The target was a YCII-related domain-containing protein from an unclassified Amycolatopsis, possibly just one domain of it: MRYLLTLHMNPTLWGTLTDDQKNAVYEGHGDFIKLVTETGEMVETKALAEPATTKTVQVKDGVAQTKTGGYVESEAFLCGYYVVDVESEDRAVELAAKIPDAQYTAVEVRQVVHEG

The starting binder was a nanobody of 118 residues: QVKLEESGGGLVQAGGSLRLSCAASGRTELFLSYGWFRQTPGKERELVAAISSEDGSTHYADSVKGRFTISRDNAKSTVYLQMNSLKPEDTAVYYCAARFGFYFVYYWGPGTQVTVSS

Predicted structure:
Amino acid sequence: MRYLLTLHMNPTLWGTLTDDQKNAVYEGHGDFIKLVTETGEMVETKALAEPATTKTVQVKDGVAQTKTGGYVESEAFLCGYYVVDVESEDRAVELAAKIPDAQYTAVEVRQVVHEG
Amino acid sequence: QVKLEESGGGLVQAGGSLRLSCAASGRTELFLSYGWFRQTPGKERELVAAISSEDGSTHYADSVKGRFTISRDNAKSTVYLQMNSLKPEDTAVYYCAARFGFYFVYYWGPGTQVTVSS
């Protein structure tokens, strides 16, 4: 079963972290990647560009309208993800708890139900 | 602990050259890119040059294109900025930066002063 684990960046929160805390986030992601690579549970991971570069597109009366910024306003921005292949939802949640973002913001866990 | 340390700054006459070095230590394999930024008093840091750790592709600010070259020695975890045809406008504190892939945050060095005299 495949699960999407989504990462969110909160710039205000990041600004409050000490250098030791920032280093722990960096090392924690490294440790997580090593873990899921060695267990064979890693499918893919992607980092996204800065949220300020986001374009939101809507079509109204056949005309595309483009705005800079996200569709939903939030203090935290989607900044990346992991896709893991695991035996259960409980394992996906267990893995999400090992990602450093779970301590500072949150990790969302959502099942992949269709693959193209 | 990840640390970045710049060296090679100093005083140089206009038209001269300098080579800045940035030594990265600690776990460096998760940085997606390295960059050089510069800052003059009262202004925000501006990107000067960047190099991807993944494919070695480079990007330059328009103000330095053709004059500055960023490069990387993977074996030594060292990033260089070769600065040629220096101008007084290039006077600034130069910072080495490394970008962690999941966030738009940089790990920074303490900076090195470059002063270009007329």

Every structure and binding effect here was computed, and none was measured. Residues are numbered sequentially along each chain, not by an antibody scheme.

The site combined helical residues of the target, including Trp14, Asn23, Tyr26, His29 and Asp31, with strand residues such as Leu7, Met9, Ala47 and Tyr82, and a loop bearing Glu50. The nanobody approached it with CDR1, CDR3 and its N-terminus. Each variant was compared with its parent, the best design up to that point.

## Position 104

For Phe104→Lys, the model expected binding to fall. This CDR3 phenylalanine had lain against the target's Leu48, Ala49, Glu50 and Pro51. A lysine might have paired with the glutamate, but it could not be placed reliably, so there was no evidence of a salt bridge. The starting design remained the parent.

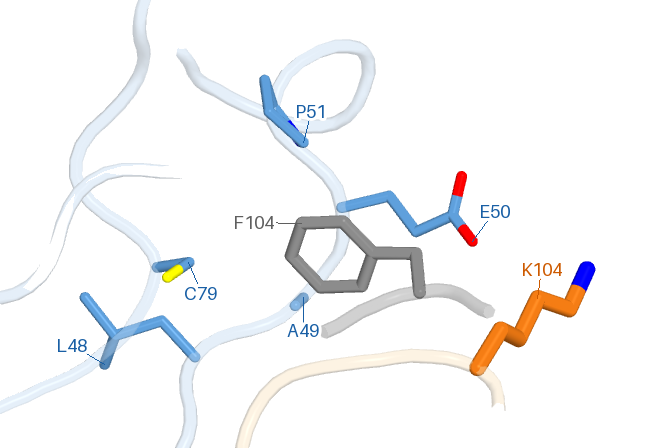
Phe104→Lys near the target's Leu48 to Pro51, with the old side chain in gray, the new one in orange and target residues in blue. In every panel, a dashed line is a polar contact in that particular model; the text goes by what most predictions agree on, which may be fewer bonds.

## Positions 30 and 31

Leu30→Trp + Phe31→Tyr on this target: a probable impairment, by prediction. Both CDR1 residues had touched the target's Tyr26, and Leu30 also reached His29 and Ile33. Extra bulk may have been hard to fit against that helix, but the variant's pose was uncertain and neither edit could be blamed alone.

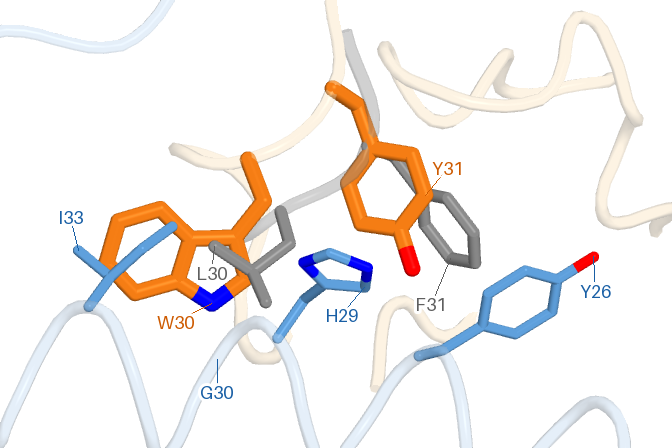
Leu30→Trp + Phe31→Tyr beside the target's Tyr26, His29 and Ile33.

## Positions 102 and 104

Phe102→Gln + Phe104→Trp was predicted to compromise affinity. The binder's Phe102 had nestled among the target's Leu7, His29, Ala47 and Tyr82, largely nonpolar surroundings where an amide would be a poor substitute. That was only a plausible cause, since position 104 grew at the same time and no dependable pose emerged.

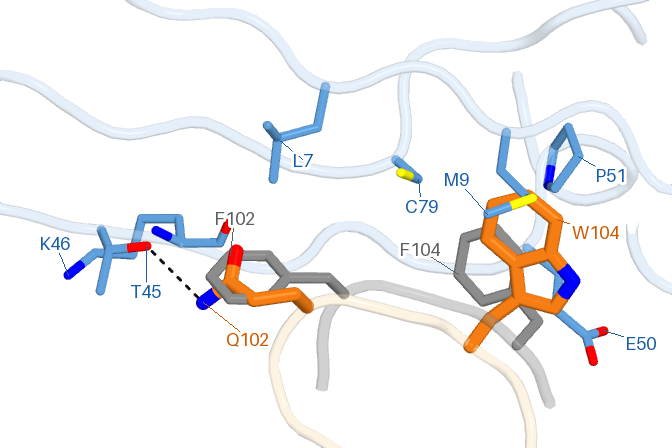
Phe102→Gln + Phe104→Trp with the target's Leu7, Thr45, Lys46 and Glu50.

## Positions 99 and 104

The Arg99→Thr + Phe104→Tyr variant was expected to bind more weakly than the parent. In CDR3, Arg99 had only grazed the target's Glu50, while Phe104 rested on the same loop. The edits removed a charge and added a hydroxyl, but without a trustworthy pose the contacts offered no explanation.

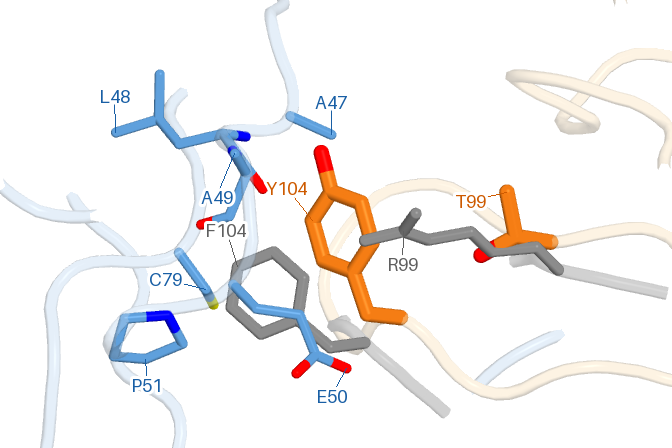
Arg99→Thr + Phe104→Tyr near the target's Ala47 to Pro51.

## Position 107

For Tyr107→Leu, the model expected binding to rise. This CDR3 tyrosine had touched the target's Lys22 and Tyr26 and hydrogen-bonded to the Lys22 backbone. Leucine kept only Tyr26. Nearby, the binder's Gln1 gained a backbone hydrogen bond to the target's Glu27, while Val2 and Arg27 let go of Tyr26. Perhaps the smaller side chain let the binder settle more comfortably. This variant became the parent.

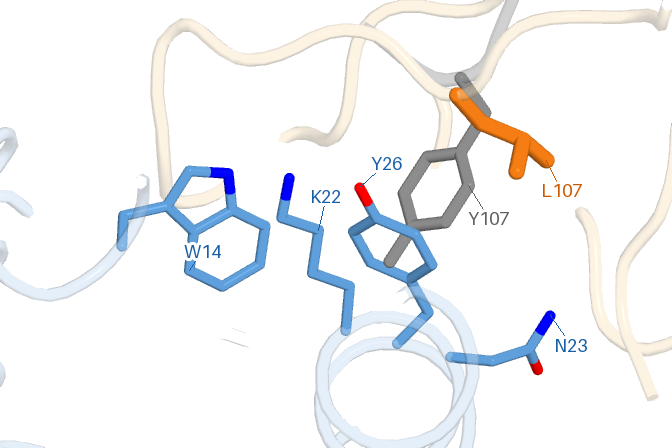
Tyr107→Leu beside the target's Lys22, Asn23 and Tyr26.

## Positions 102 and 104 again

Phe102→Asp + Phe104→Leu: probably a severe impairment, according to the model. Phe102 had occupied the hollow formed by the target's Leu7, His29, Ala47, Gly80 and Tyr82, and Phe104 had touched Ala49 and Glu50. Burying a carboxylate is costly, which made aspartate the likelier culprit, though the paired edits and an unresolved pose left that unproven.

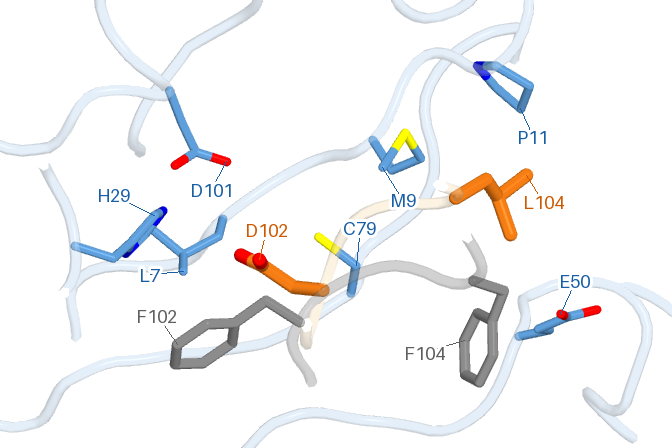
Phe102→Asp + Phe104→Leu with the target's Leu7, His29 and Glu50.

## Position 27

Arg27→Thr was predicted to leave affinity about unchanged. The CDR1 arginine had formed a salt bridge with the target's Asp31 and a hydrogen bond to the Gly30 backbone. Threonine simply leaned on Gly30. The charge pair seemed dispensable here, as solvent-exposed ones often are, and the parent was kept.

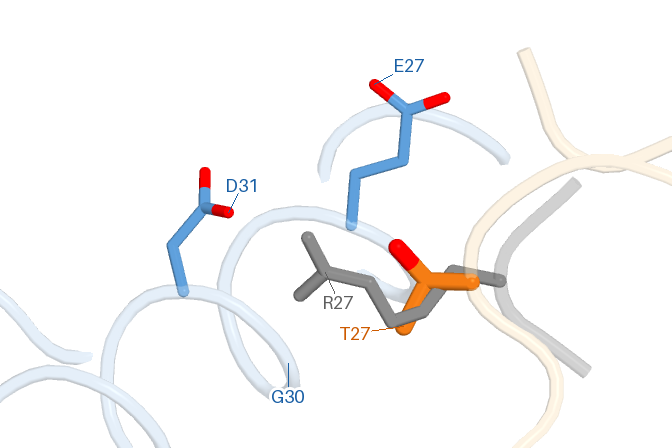
Arg27→Thr near the target's Glu27, Gly30 and Asp31.

## Position 103

The Tyr103→Pro variant was expected to bind far more weakly than the parent. This CDR3 tyrosine had reached among the target's Met9, Trp14, Val25 and Cys79 and hydrogen-bonded to its Asp101. Proline has neither that reach nor a hydroxyl, and it restricts the backbone. The model could not position it with confidence.

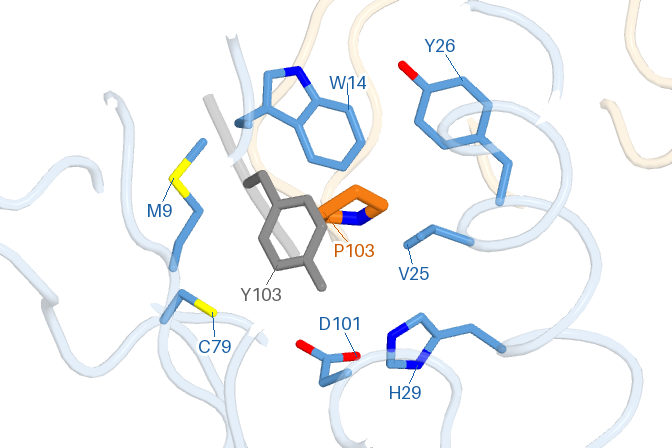
Tyr103→Pro, laid onto the parent's pose, among the target's Met9, Trp14, Val25 and Asp101.

## Position 100

For Phe100→Ser, the model expected binding to fall. The CDR3 phenyl ring had packed against the target's Tyr26 and His29. A small polar serine presumably could not cover those rings, although its own placement remained uncertain.

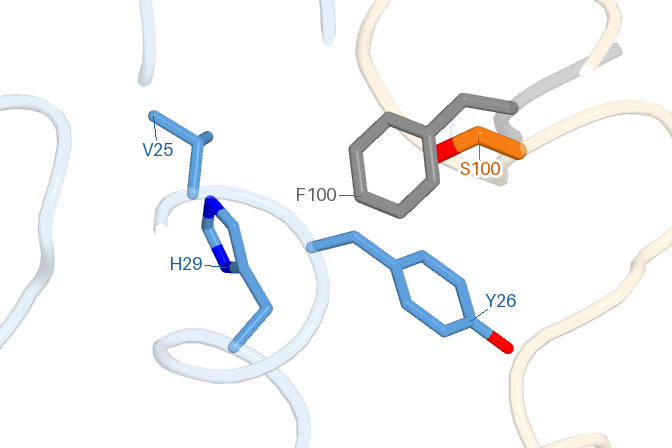
Phe100→Ser beside the target's Tyr26 and His29.

## Position 101

Gly101→Met on this target: probably a large improvement, by prediction. The CDR3 glycine had just brushed the target's Ala47, and methionine only brushed Ala47 and Ile33. Elsewhere, the binder's Tyr103 gained a hydrogen bond to the target's His29, Leu30 shifted from His29 and Ile33 toward Gly30, and Val2 lost its hydrogen bond to Asn23.

Such light direct contact hardly explained the size of the gain. Replacing a flexible glycine may instead have steadied the loop carrying Phe102 and Tyr103. Met101 joined Leu107 in the new parent.

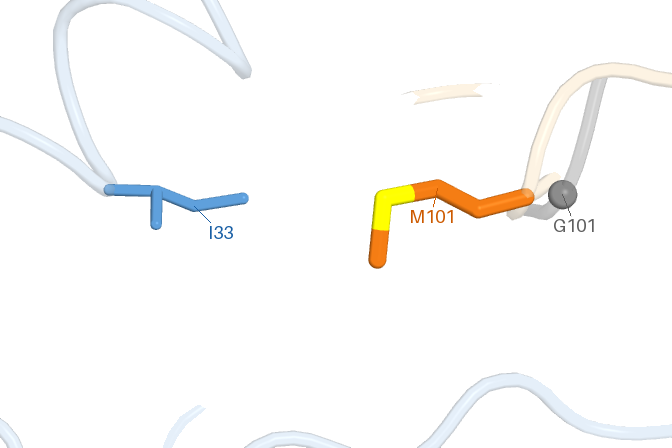
Gly101→Met near the target's Ile33.

## Position 102

Phe102→Met was predicted to compromise affinity. Methionine kept the target's His29 and Tyr82 but no longer reached Leu7, Ala47 or Gly80. With no other edit involved, this suggested that being hydrophobic was not enough, and that the hollow suited a broad, flat ring.

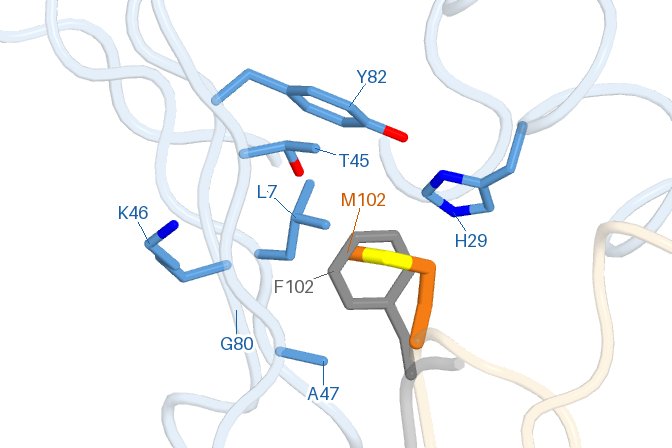
Phe102→Met among the target's Leu7, His29, Ala47, Gly80 and Tyr82.

## Positions 30 and 100

The Leu30→Arg + Phe100→Tyr variant was expected to bind far more weakly than the parent. Arginine traded the target's Tyr26 and Gly30 for Ile33, and the binder's Phe31 also came off Tyr26. Tyr100 kept the old packing on Tyr26 and His29 and added a hydrogen bond to the Tyr26 backbone. That new bond did not rescue the pair, and the loss could not be assigned to either edit.

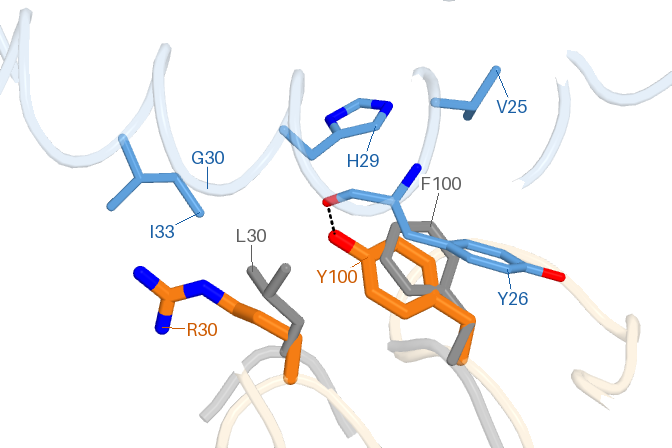
Leu30→Arg + Phe100→Tyr beside the target's Tyr26, His29 and Ile33.

## Position 103 again

For Tyr103→Phe, the model expected binding to fall. The ring still sat against the target's Met9, Trp14, Cys79 and Asp101, but the hydrogen bonds to His29 and Asp101 vanished, along with the Val25 contact. Since only a hydroxyl had been removed, this pocket appeared to want a polar tip on its aromatic ring.

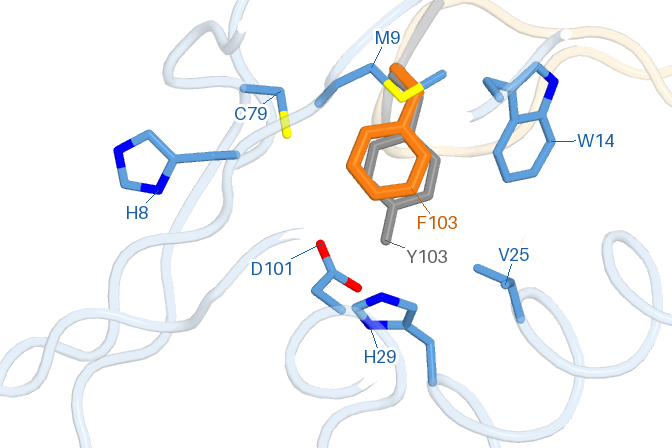
Tyr103→Phe among the target's Met9, Trp14, His29 and Asp101.

## Positions 30 and 101

Leu30→Pro + Met101→Leu: probably a wash, according to the model. Proline kept the target's Gly30 but lost Tyr26, while leucine packed on Ala47. The binder's Val2 and Glu29 picked up contacts, and Tyr103 lost its hydrogen bond to His29. Gains and losses may have cancelled. Methionine did not look uniquely suited to position 101, but the parent stayed.

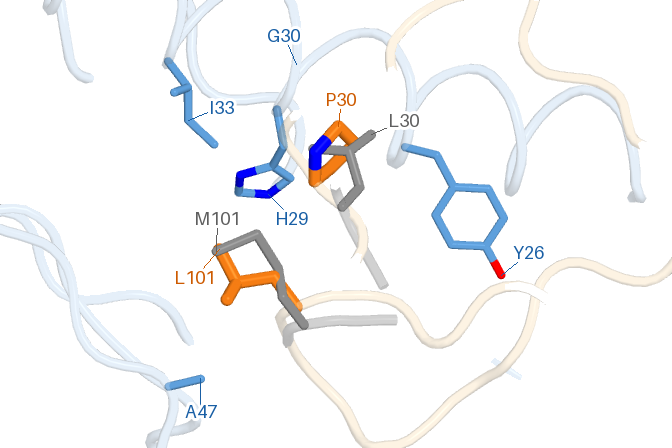
Leu30→Pro + Met101→Leu near the target's Tyr26, Gly30, Ile33 and Ala47.

## Position 104 again

Phe104→Gly was predicted to spare affinity. By now the phenylalanine touched only the target's Glu50, which glycine scarcely reached, and the binder's Val2 regained its hydrogen bond to Asn23. The ring seemed to contribute little in this parent, so the earlier lysine result need not have reflected lost packing. The edit was not adopted.

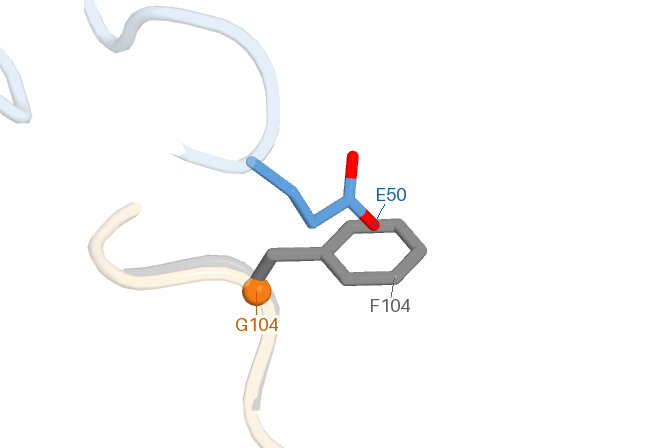
Phe104→Gly beside the target's Glu50.

## Positions 30 and 105

The Leu30→Gly + Val105→Ser variant was expected to bind more strongly than the parent. Glycine gave up the target's Tyr26 and Gly30, retaining only a faint touch on Ile33. In CDR3, serine kept valine's contact with Trp14 and added packing and a hydrogen bond to Tyr26. The binder's Gln1 and Val2 gained hydrogen bonds to Asn23, while the bonds from Val2 to Glu27 and from Arg27 to Gly30 were lost.

A small hydroxyl beside the target's tyrosine made chemical sense, but neither edit was tested alone. Both passed into the new parent.

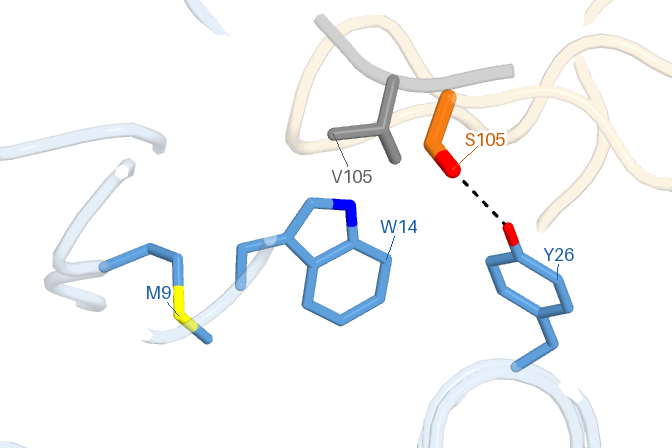
Val105→Ser near the target's Met9, Trp14 and Tyr26.

## Position 104 with an amide

For Phe104→Asn, the model expected binding to hold. Asparagine kept the contact with the target's Glu50 and added a hydrogen bond to it, while the binder's Gln1 lost one to Asn23. A bond at the rim may merely replace one to water, and the parent was retained.

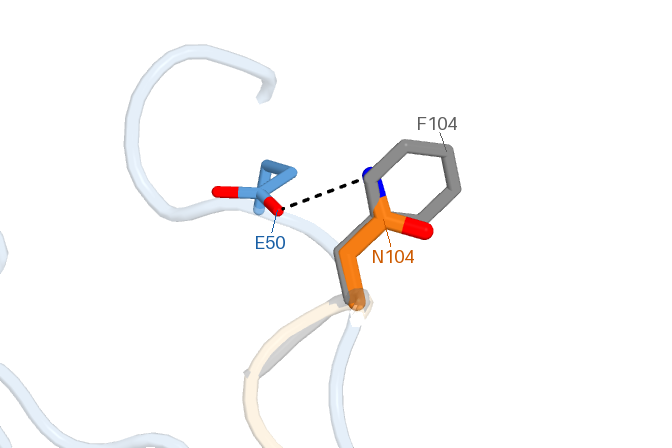
Phe104→Asn beside the target's Glu50.

## Position 107 again

Leu107→Phe on this target: probably a severe impairment, by prediction. The ring kept the target's Tyr26 and extended to Asn23, from which the binder's Gln1 and Val2 both detached. It may have crowded out the N-terminus. The original tyrosine had coexisted with those contacts, so that was at most part of the story, but both aromatics fared worse than leucine.

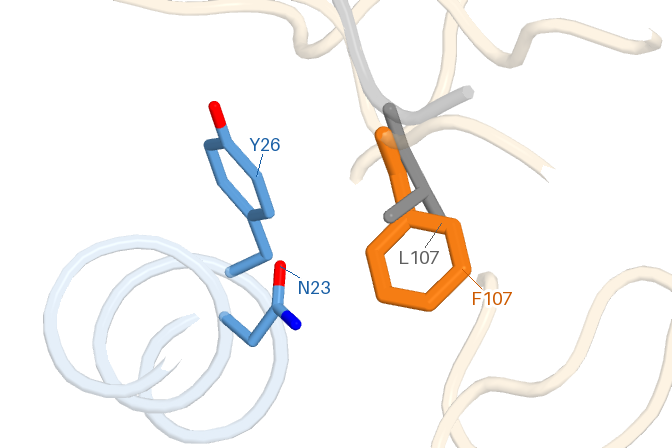
Leu107→Phe beside the target's Asn23 and Tyr26.

## Position 27 again

Arg27→Gly was predicted to compromise affinity. Arginine had lain along the target's Glu27, Gly30, Asp31 and Lys34, pairing with Asp31 despite the like charge of Lys34 close by. Glycine made no lasting contact, and the binder's Gln1 lost its hydrogen bond to Asn23. Since threonine had been tolerated in an earlier parent, the cost may have come from lost packing or a looser loop more than from lost charge.

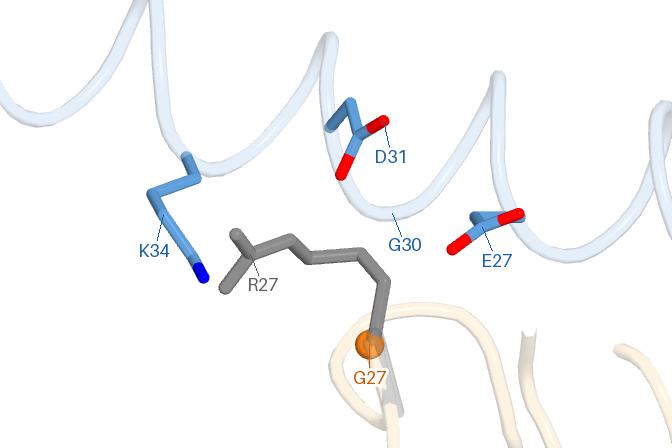
Arg27→Gly near the target's Glu27, Gly30, Asp31 and Lys34.

## What the target wanted

The best design overall carried Leu30→Gly + Gly101→Met + Val105→Ser + Tyr107→Leu: QVKLEESGGGLVQAGGSLRLSCAASGRTEGFLSYGWFRQTPGKERELVAAISSEDGSTHYADSVKGRFTISRDNAKSTVYLQMNSLKPEDTAVYYCAARFMFYFSYLWGPGTQVTVSS

Its interface was modelled with confidence, and it was predicted to bind far better than the starting nanobody.

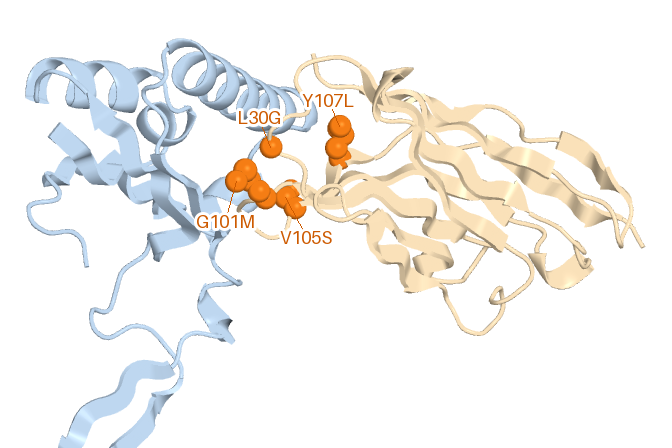
The whole final complex, with the target in pale blue, the binder in pale orange and the side chains that differ from the start as orange spheres.

The predictions favored an aromatic core in CDR3: Phe100 against the target's Tyr26 and His29, Phe102 in the hollow by Leu7, Ala47 and Tyr82, and Tyr103 beside Met9 and Trp14, with its hydroxyl reaching His29 and Asp101. Within that stretch, they preferred methionine to glycine at binder position 101, with leucine a possible alternative.

Around the target's Tyr26, they favored leucine at binder position 107 and a small serine at 105, the latter supported only together with glycine at 30. Position 27 accepted arginine or threonine, and position 104 tolerated phenylalanine, glycine or asparagine.

They argued against replacing the core rings with small or flexible side chains, removing the Tyr103 hydroxyl, or placing an aromatic at 107, glycine at 27 or lysine at 104. Tryptophan and arginine at 30 also looked risky, though each was tried only alongside another edit.